Designing a nanobody against a glyoxalase domain protein

The target is a glyoxalase/fosfomycin resistance/dioxygenase domain-containing protein from Bacillaceae.

Target sequence: MNILKVYTPVFIRNNQLEESIAFYEQLLGERSDLRFSYHEAGMEIATVSSILLVAGPEGSIAPVKEMKLALLVDSLNEWKEELVKKGATILSEPQEVPTGYNMFVRHPDGSLVEYIEWVNEKVAAINLIRDE

Starting nanobody, numbered sequentially: QVQLQESGGGLVQAGGSLRLSCAASGSSVRILLLTWYRQAPGKQREWVATMYFGVLTGYASSVEGRFTLSRDNAKNTVYLQMNSLKPEDTAVYYCNLGFKGTEYWGQGTQVTVSS

Predicted complex (target, then binder):
């Protein structure tokens, strides 16, 4: 079981999303590689390098605003078992999201962390829609 | 078809408590993002509290420490426990659910806090 990527979440308003994507693309020298709407959570999501931009109204963002990290992993079920052994608390069971599955975990140090497993077909579909 | 029903409002003296309920009904409905708003007469509707994935919660600064969200999965119901109520908490309270790309609103429940 592996950590595939570490994201730093950045919480913004919806009307800042285009400007923030452009800012991080220039700053980091990388193009945004994923962008989608998560309507059920009231969020717009974009990634630039290791930056995870999360845009939404205050009410949608507030429950997750303290999130310190988002970790892209190979298997949520394997990581769930290991994290419990290491003294973490699984706050939410793996749930379906537009890119695959996620779960929220409280690390022993009190940090809120999202663990994400991508489903290749879902991510590929998002990129086809976005790429125009 | 999804429906939301708020309940638990009423008249209470300052310092008192009330528990609001938002019950969701409909085929295959899941509570993913449930939000409480309130609106006092002559004021804009304001955000109060949000529950995400039935476990992560956030609160407006005006209610943090006094209001608490909880849920009953078996009843598809989210509760808003309101303690240490103040006259400025007087409003109609509405719940909102995001589900399958659509927002659903309840009809509201009146909370009146007398001094």
């Amino acid at each position: 079981m592996n950590i595939l990527k570490v994201y730093t979440p950045v919480f913004i308003r919806n009307n800042q999303l285009e400007e923030s994507i452009a800012f991080y693309e220039q700053l980091l020298g990388e193009r945004s590689d994923l962008r989608f709407s998560y309507h059920e959570a009231g969020m717009e999501i974009a990634t630039v390098s290791s930056i995870l931009l999360v845009a939404g109204p205050e009410g949608s963002i507030a429950p997750v605003k303290e999130m310190k990290l988002a970790l892209l992993v190979d298997s949520l079920n394997e990581w769930k078992e290991e994290l419990v052994k290491k003294g973490a608390t699984i706050l939410s069971e793996p749930q379906e999201v537009p890119t695959g599955y996620n779960m929220f975990v409280r690390h022993p140090d009190g940090s809120l962390v999202e663990y994400i497993e991508w489903v290749n077909e879902k991510v590929a579909a998002i990129n086809l829609i976005r790429d125009e | 078809q999804v429906q939301l029903q708020e309940s638990g409002g009423g008249l209470v003296q300052a310092g008192g408590s009330l528990r609001l309920s938002c019950a969701a009904s409909g085929s295959s409905v899941r509570i993913l993002l449930l939000t409480w708003y309130r609106q006092a007469p002559g004021k804009q509707r304001e955000w109060v509290a949000t529950m995400y994935f039935g476990v992560l919660t956030g609160y407006a600064s005006s209610v943090e420490g006094r209001f608490t969200l909880s849920r009953d999965n078996a009843k598809n119901t989210v509760y808003l426990q309101m303690n240490s109520l103040k006259p400025e908490d007087t409003a109609v309270y509405y719940c909102n659910l995001g589900f399958k790309g659509t927002e659903y609103w309840g009809q509201g429940t009146q909370v009146t806090v007398s001094s």

All structures and outcomes here are computed, and none is confirmed by experiment.

Does changing T to H at position 50, in CDR2, make a better or a worse predicted binder? A far worse one. The binder's T50 hydrogen-bonds to the backbone of target G59 and packs against P63, whereas the variant has no reliable pose. A ring probably fits poorly where a small hydroxyl side chain meets the target's backbone.

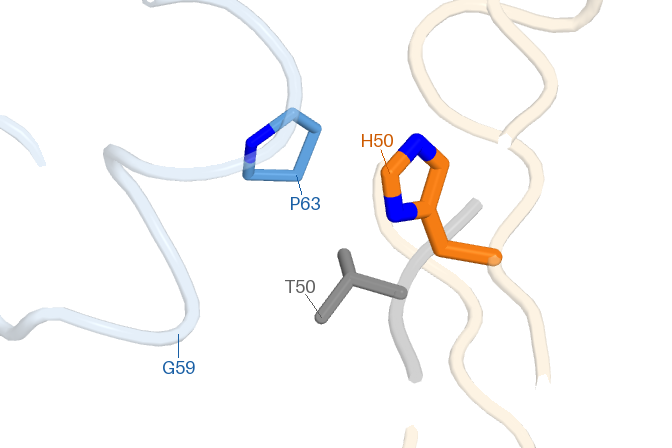
T to H at position 50 beside target G59 and P63, with the old side chain gray, the new one orange and the target blue. Here and below, any dashes link polar atoms that lie close in one sampled model; the text follows the consensus of the predictions, so the two can differ.

Suppose T to H at position 50 comes with F to L at position 53, also in CDR2. Is predicted binding about equal to the start's? No, it is far weaker. F53 lies against target Q95 and F104, but this variant cannot be placed reliably. Since H50 alone does that, we learn little about L53.

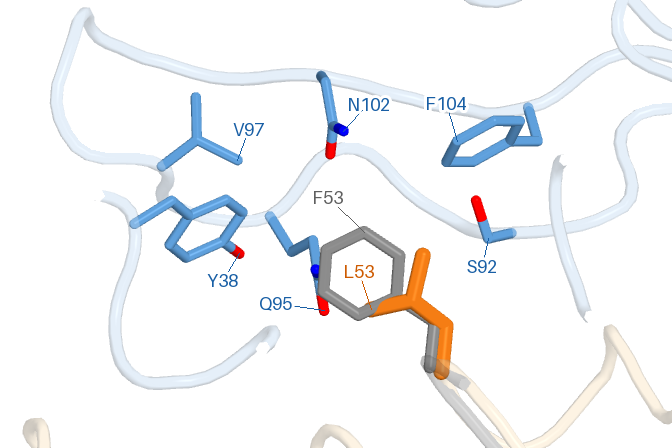
F to L at position 53, near target Q95 and F104.

Is V to Y at position 55 with G to L at position 58 a predicted upgrade or downgrade? A large downgrade. In CDR2, V55 rests on target L91 and G58 grazes A62 and P63. With both enlarged, no dependable pose emerges. Crowding is plausible, though either edit could be responsible.

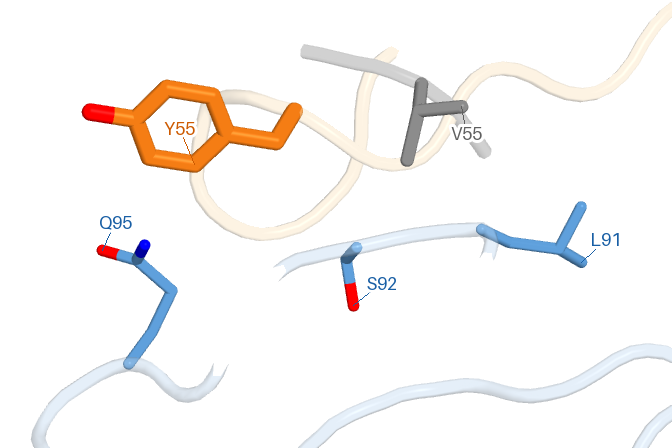
V to Y at position 55, near target L91, S92 and Q95.

What affinity change is expected from L to V at position 56, in CDR2? A large decrease. L56 nestles against target P63, F104 and L112, and the variant finds no settled pose. Valine, shorter and branched nearer the backbone, probably cannot fill this hydrophobic patch as leucine does.

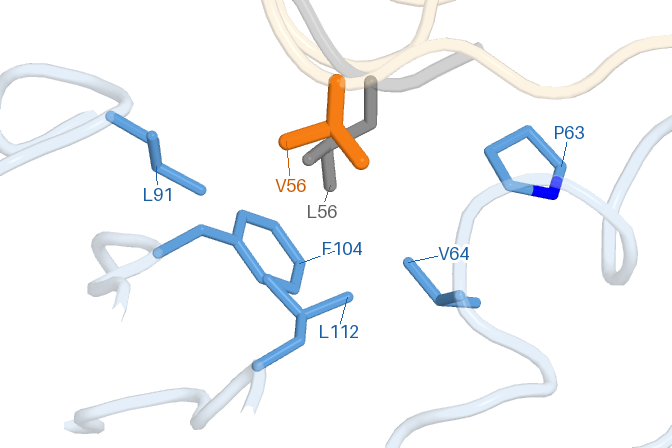
L to V at position 56, near target P63, F104 and L112.

What do Y to W at position 52 and L to F at position 56 do to the modelled complex? They weaken it. In CDR2, W52 retains tyrosine's contacts with target A41, M43, P63, V64 and F104. F56 keeps leucine's partners and adds V64 and L91, while binder L33 loses target E40. Touching more residues need not mean fitting better.

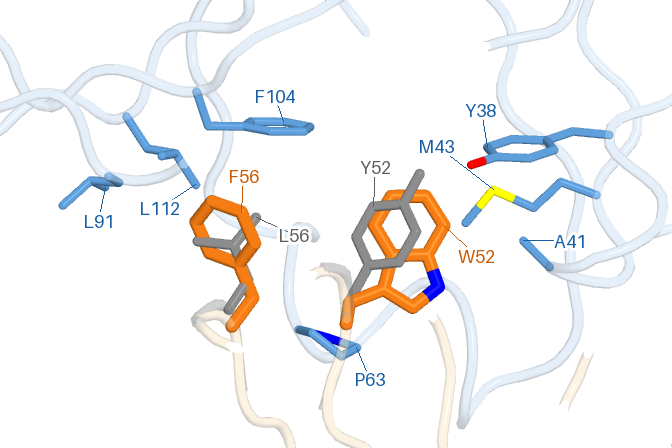
Y to W at position 52 and L to F at position 56, near target A41, P63 and F104.

Do F to Y at position 53 and K to G at position 100, in CDR3, make a better or a worse predicted binder? A better one, and both edits carry forward. Y53 keeps target Q95 and F104, adds S92, and hydrogen-bonds to Y38 and N102. Where K100 only brushed target E40, the backbone of G100 hydrogen-bonds to it, although binder L33 loses E40. Either edit could supply the gain.

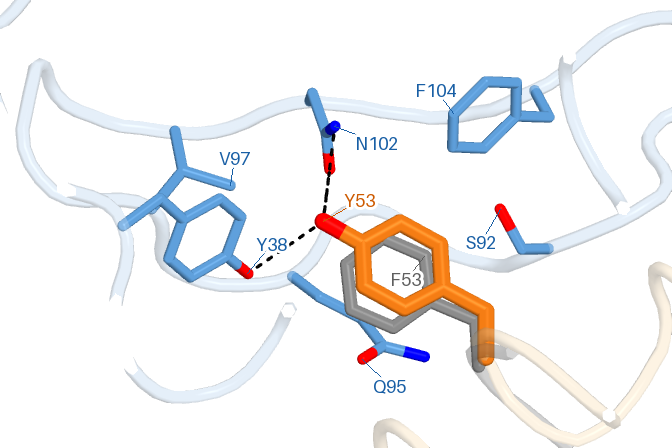
F to Y at position 53, near target Y38, N102 and F104.

Now take Y to I at position 53 with T to G at position 102, in CDR3. Is predicted binding about equal to that of the best design so far? No, it improves, and both edits are kept. I53 still packs against target S92, Q95 and F104, but tyrosine's hydrogen bonds disappear, as does the one from binder G100 to E40. Neither residue at binder position 102 touches the target steadily, so the contacts leave the gain unexplained.

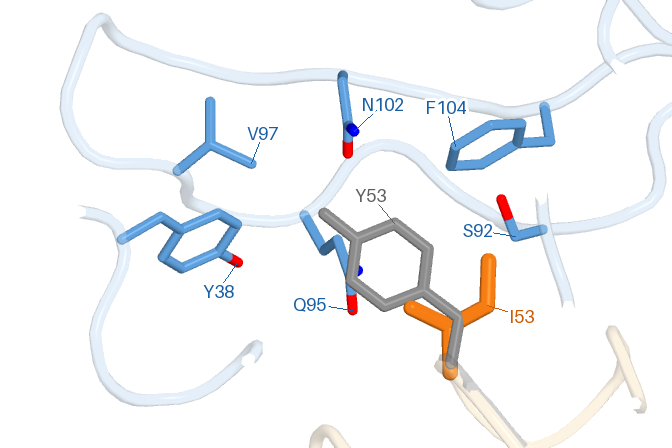
Y to I at position 53, near target S92, Q95 and F104.

Is L to G at position 33, in CDR1, with Y to H at position 52 a predicted upgrade or downgrade? A large downgrade. G33 gives up leucine's contact with target A41, and H52 merely skims E40, A41 and S60, abandoning P63, V64 and F104. The binder shifts, and its framework R45 gains a salt bridge to target E58. That apparently cannot replace the lost hydrophobic packing.

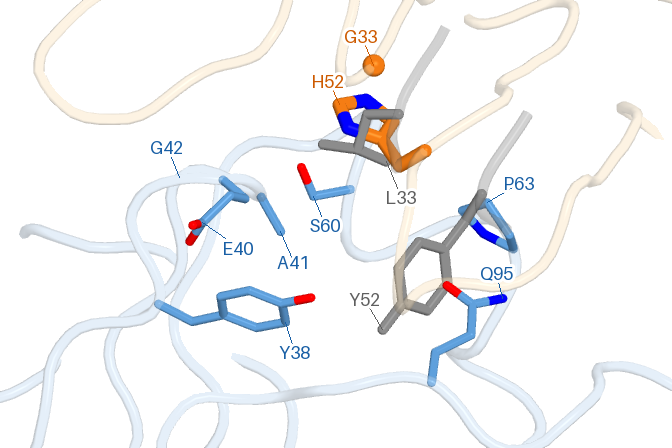
L to G at position 33 and Y to H at position 52, near target A41, S60 and P63.

What affinity change is expected from I to V at position 53? None to speak of, and I53 stays. Valine loses target Q95 but holds S92 and F104, suggesting that a compact hydrophobic side chain suffices here.

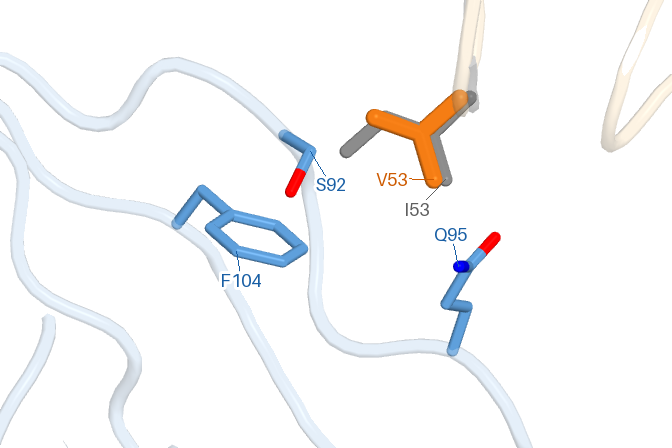
I to V at position 53, near target S92, Q95 and F104.

What does G to L at position 98, in CDR3, do to the modelled complex? It strengthens it, and L98 is kept. Glycine hardly reaches target E40, while leucine packs against it, presumably along the carbon stretch of the glutamate. The backbone of binder G102 also gains a hydrogen bond to target H39, so the edit may help position the loop.

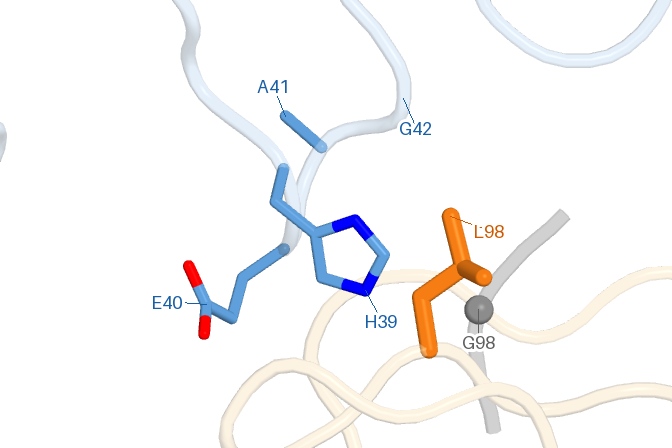
G to L at position 98, near target H39 and E40.

Do L to I at position 56 and F to N at position 99, in CDR3, make a better or a worse predicted binder? A far worse one. I56 keeps target P63, F104 and L112, and N99 only grazes E40, as F99 does. Elsewhere, binder L32 loses target Y38 and the G102 bond to target H39 breaks. Either edit might unsettle the loops.

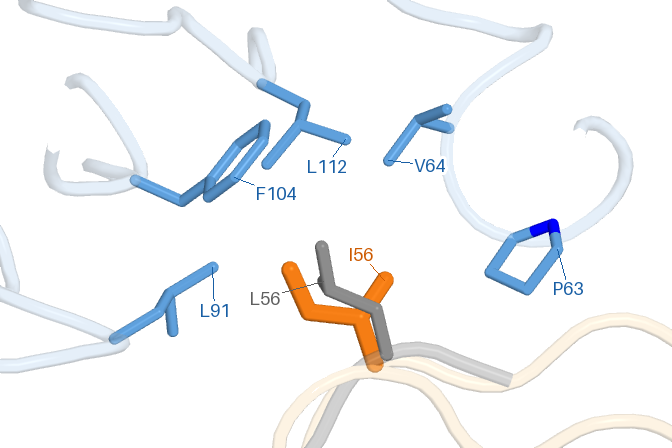
L to I at position 56, near target P63, F104 and L112.

Pair L to I at position 56 with G to S at position 100 instead. Is predicted binding about equal to that of the best design so far? No, it is weaker. I56 adds target L91 to leucine's contacts, and S100 makes a backbone hydrogen bond to E40, which G100 now only brushes. These gains do not explain the decline. Every replacement of L56 has accompanied a loss, hinting that its shape matters.

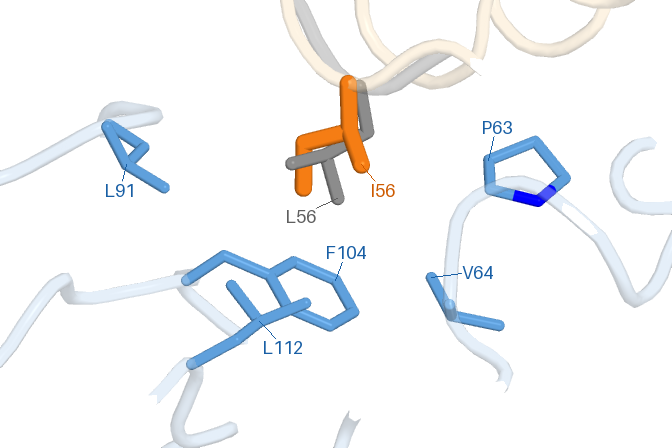
L to I at position 56, near target P63, L91, F104 and L112.

Is L to F at position 32, in CDR1, with G to S at position 100 a predicted upgrade or downgrade? A downgrade. F32 keeps target E40 but trades Y38 for A41, and S100 just skims E40. Binder L33 loses target S60, and the G102 bond to H39 goes too. Both serine variants fare worse, so glycine's flexibility may matter, though neither isolates it.

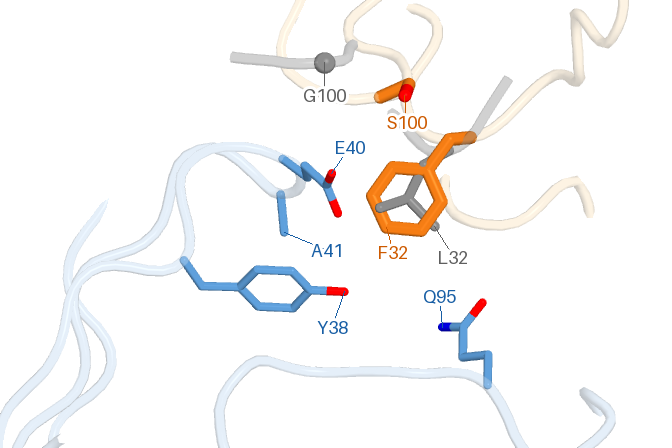
L to F at position 32 and G to S at position 100, near target Y38, E40 and A41.

What affinity change is expected from Y to W at position 52 with T to V at position 57, in CDR2? A decrease. W52 adds target Y38 and M43 to tyrosine's present contacts, while V57, like threonine, scarcely meets A62 and P63. Binder L32 loses Y38 and L33 loses S60, so the larger ring may displace CDR1, echoing the earlier tryptophan variant.

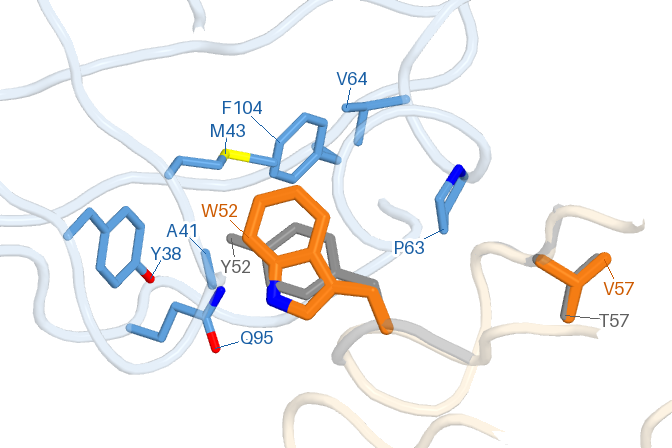
Y to W at position 52 and T to V at position 57, near target Y38, M43 and P63.

What do L to I at position 32 and F to M at position 99 do to the modelled complex? Nothing notable, and neither is kept. I32 retains target E40 but loses Y38, and M99 is as marginal against E40 as phenylalanine. Both positions seem to tolerate these hydrophobic substitutes.

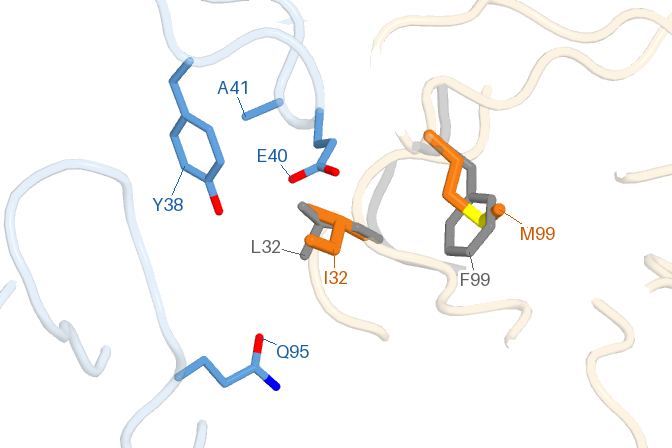
L to I at position 32 and F to M at position 99, near target Y38 and E40.

Do L to E at position 33 and G to Y at position 58 make a better or a worse predicted binder? A far worse one. L33 lies against target A41 and S60, and G58 sits lightly beside A62 and P63, but the variant has no trustworthy pose. Glutamate could be repelled by nearby target E40, or tyrosine could lack room.

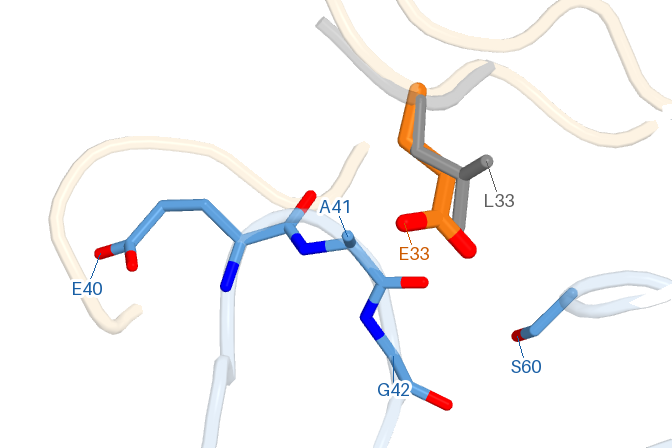
L to E at position 33, with the variant laid onto the earlier design's pose, near target E40, A41 and S60.

Consider I to G at position 53 with G to T at position 102. Is predicted binding about equal to that of the best design so far? No, it is weaker. I53 packs against target S92 and F104, whereas G53 only brushes S92 and Q95. T102 loses glycine's backbone bond to target H39. Either loss could account for the decline.

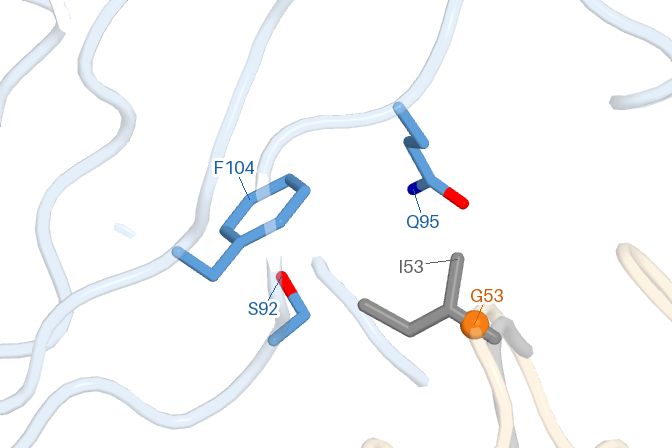
I to G at position 53, near target S92, Q95 and F104.

The best design overall carries F to I at position 53, G to L at position 98, K to G at position 100 and T to G at position 102. Its interface is modelled with confidence, and it is predicted to bind far better than the start.

Final sequence: QVQLQESGGGLVQAGGSLRLSCAASGSSVRILLLTWYRQAPGKQREWVATMYIGVLTGYASSVEGRFTLSRDNAKNTVYLQMNSLKPEDTAVYYCNLLFGGGEYWGQGTQVTVSS

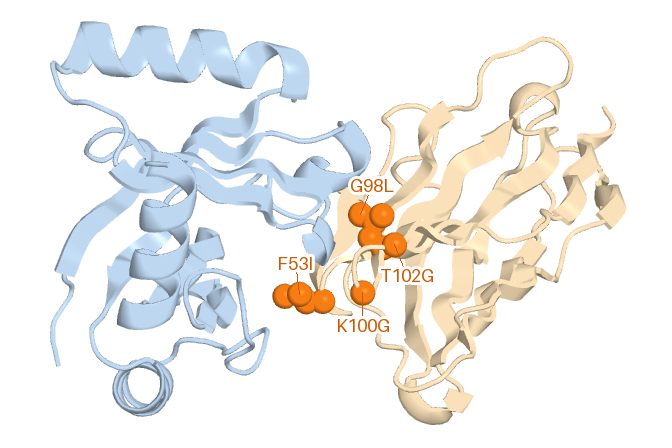
The final complex, with the target pale blue, the binder pale orange and the side chains that differ from the start as orange spheres.

The predictions favor a closely fitted CDR2 on the target's hydrophobic patch. That means binder Y52 against target A41, P63, V64 and F104, binder L56 against P63, F104 and L112, and small T50 bonded to the backbone of target G59. Binder position 53 suits isoleucine or valine against target S92 and F104. Around this core, binder L32 and L33 pack near target E40 and A41, while R30, W47 and V55 hold target Q95, E58 and L91 respectively, though R30 and W47 are never varied. In CDR3, the predictions favor leucine at 98 against target E40 and glycines at 100 and 102, with the loop's backbone bonding to target H39.

The clearest things to avoid are histidine at binder position 50 and valine at 56. On the weaker evidence of paired edits, the predictions also discourage other replacements at 52 and 56, glycine or glutamate at 33, bulk at 55 or 58, glycine at 53, asparagine at 99 and serine at 100.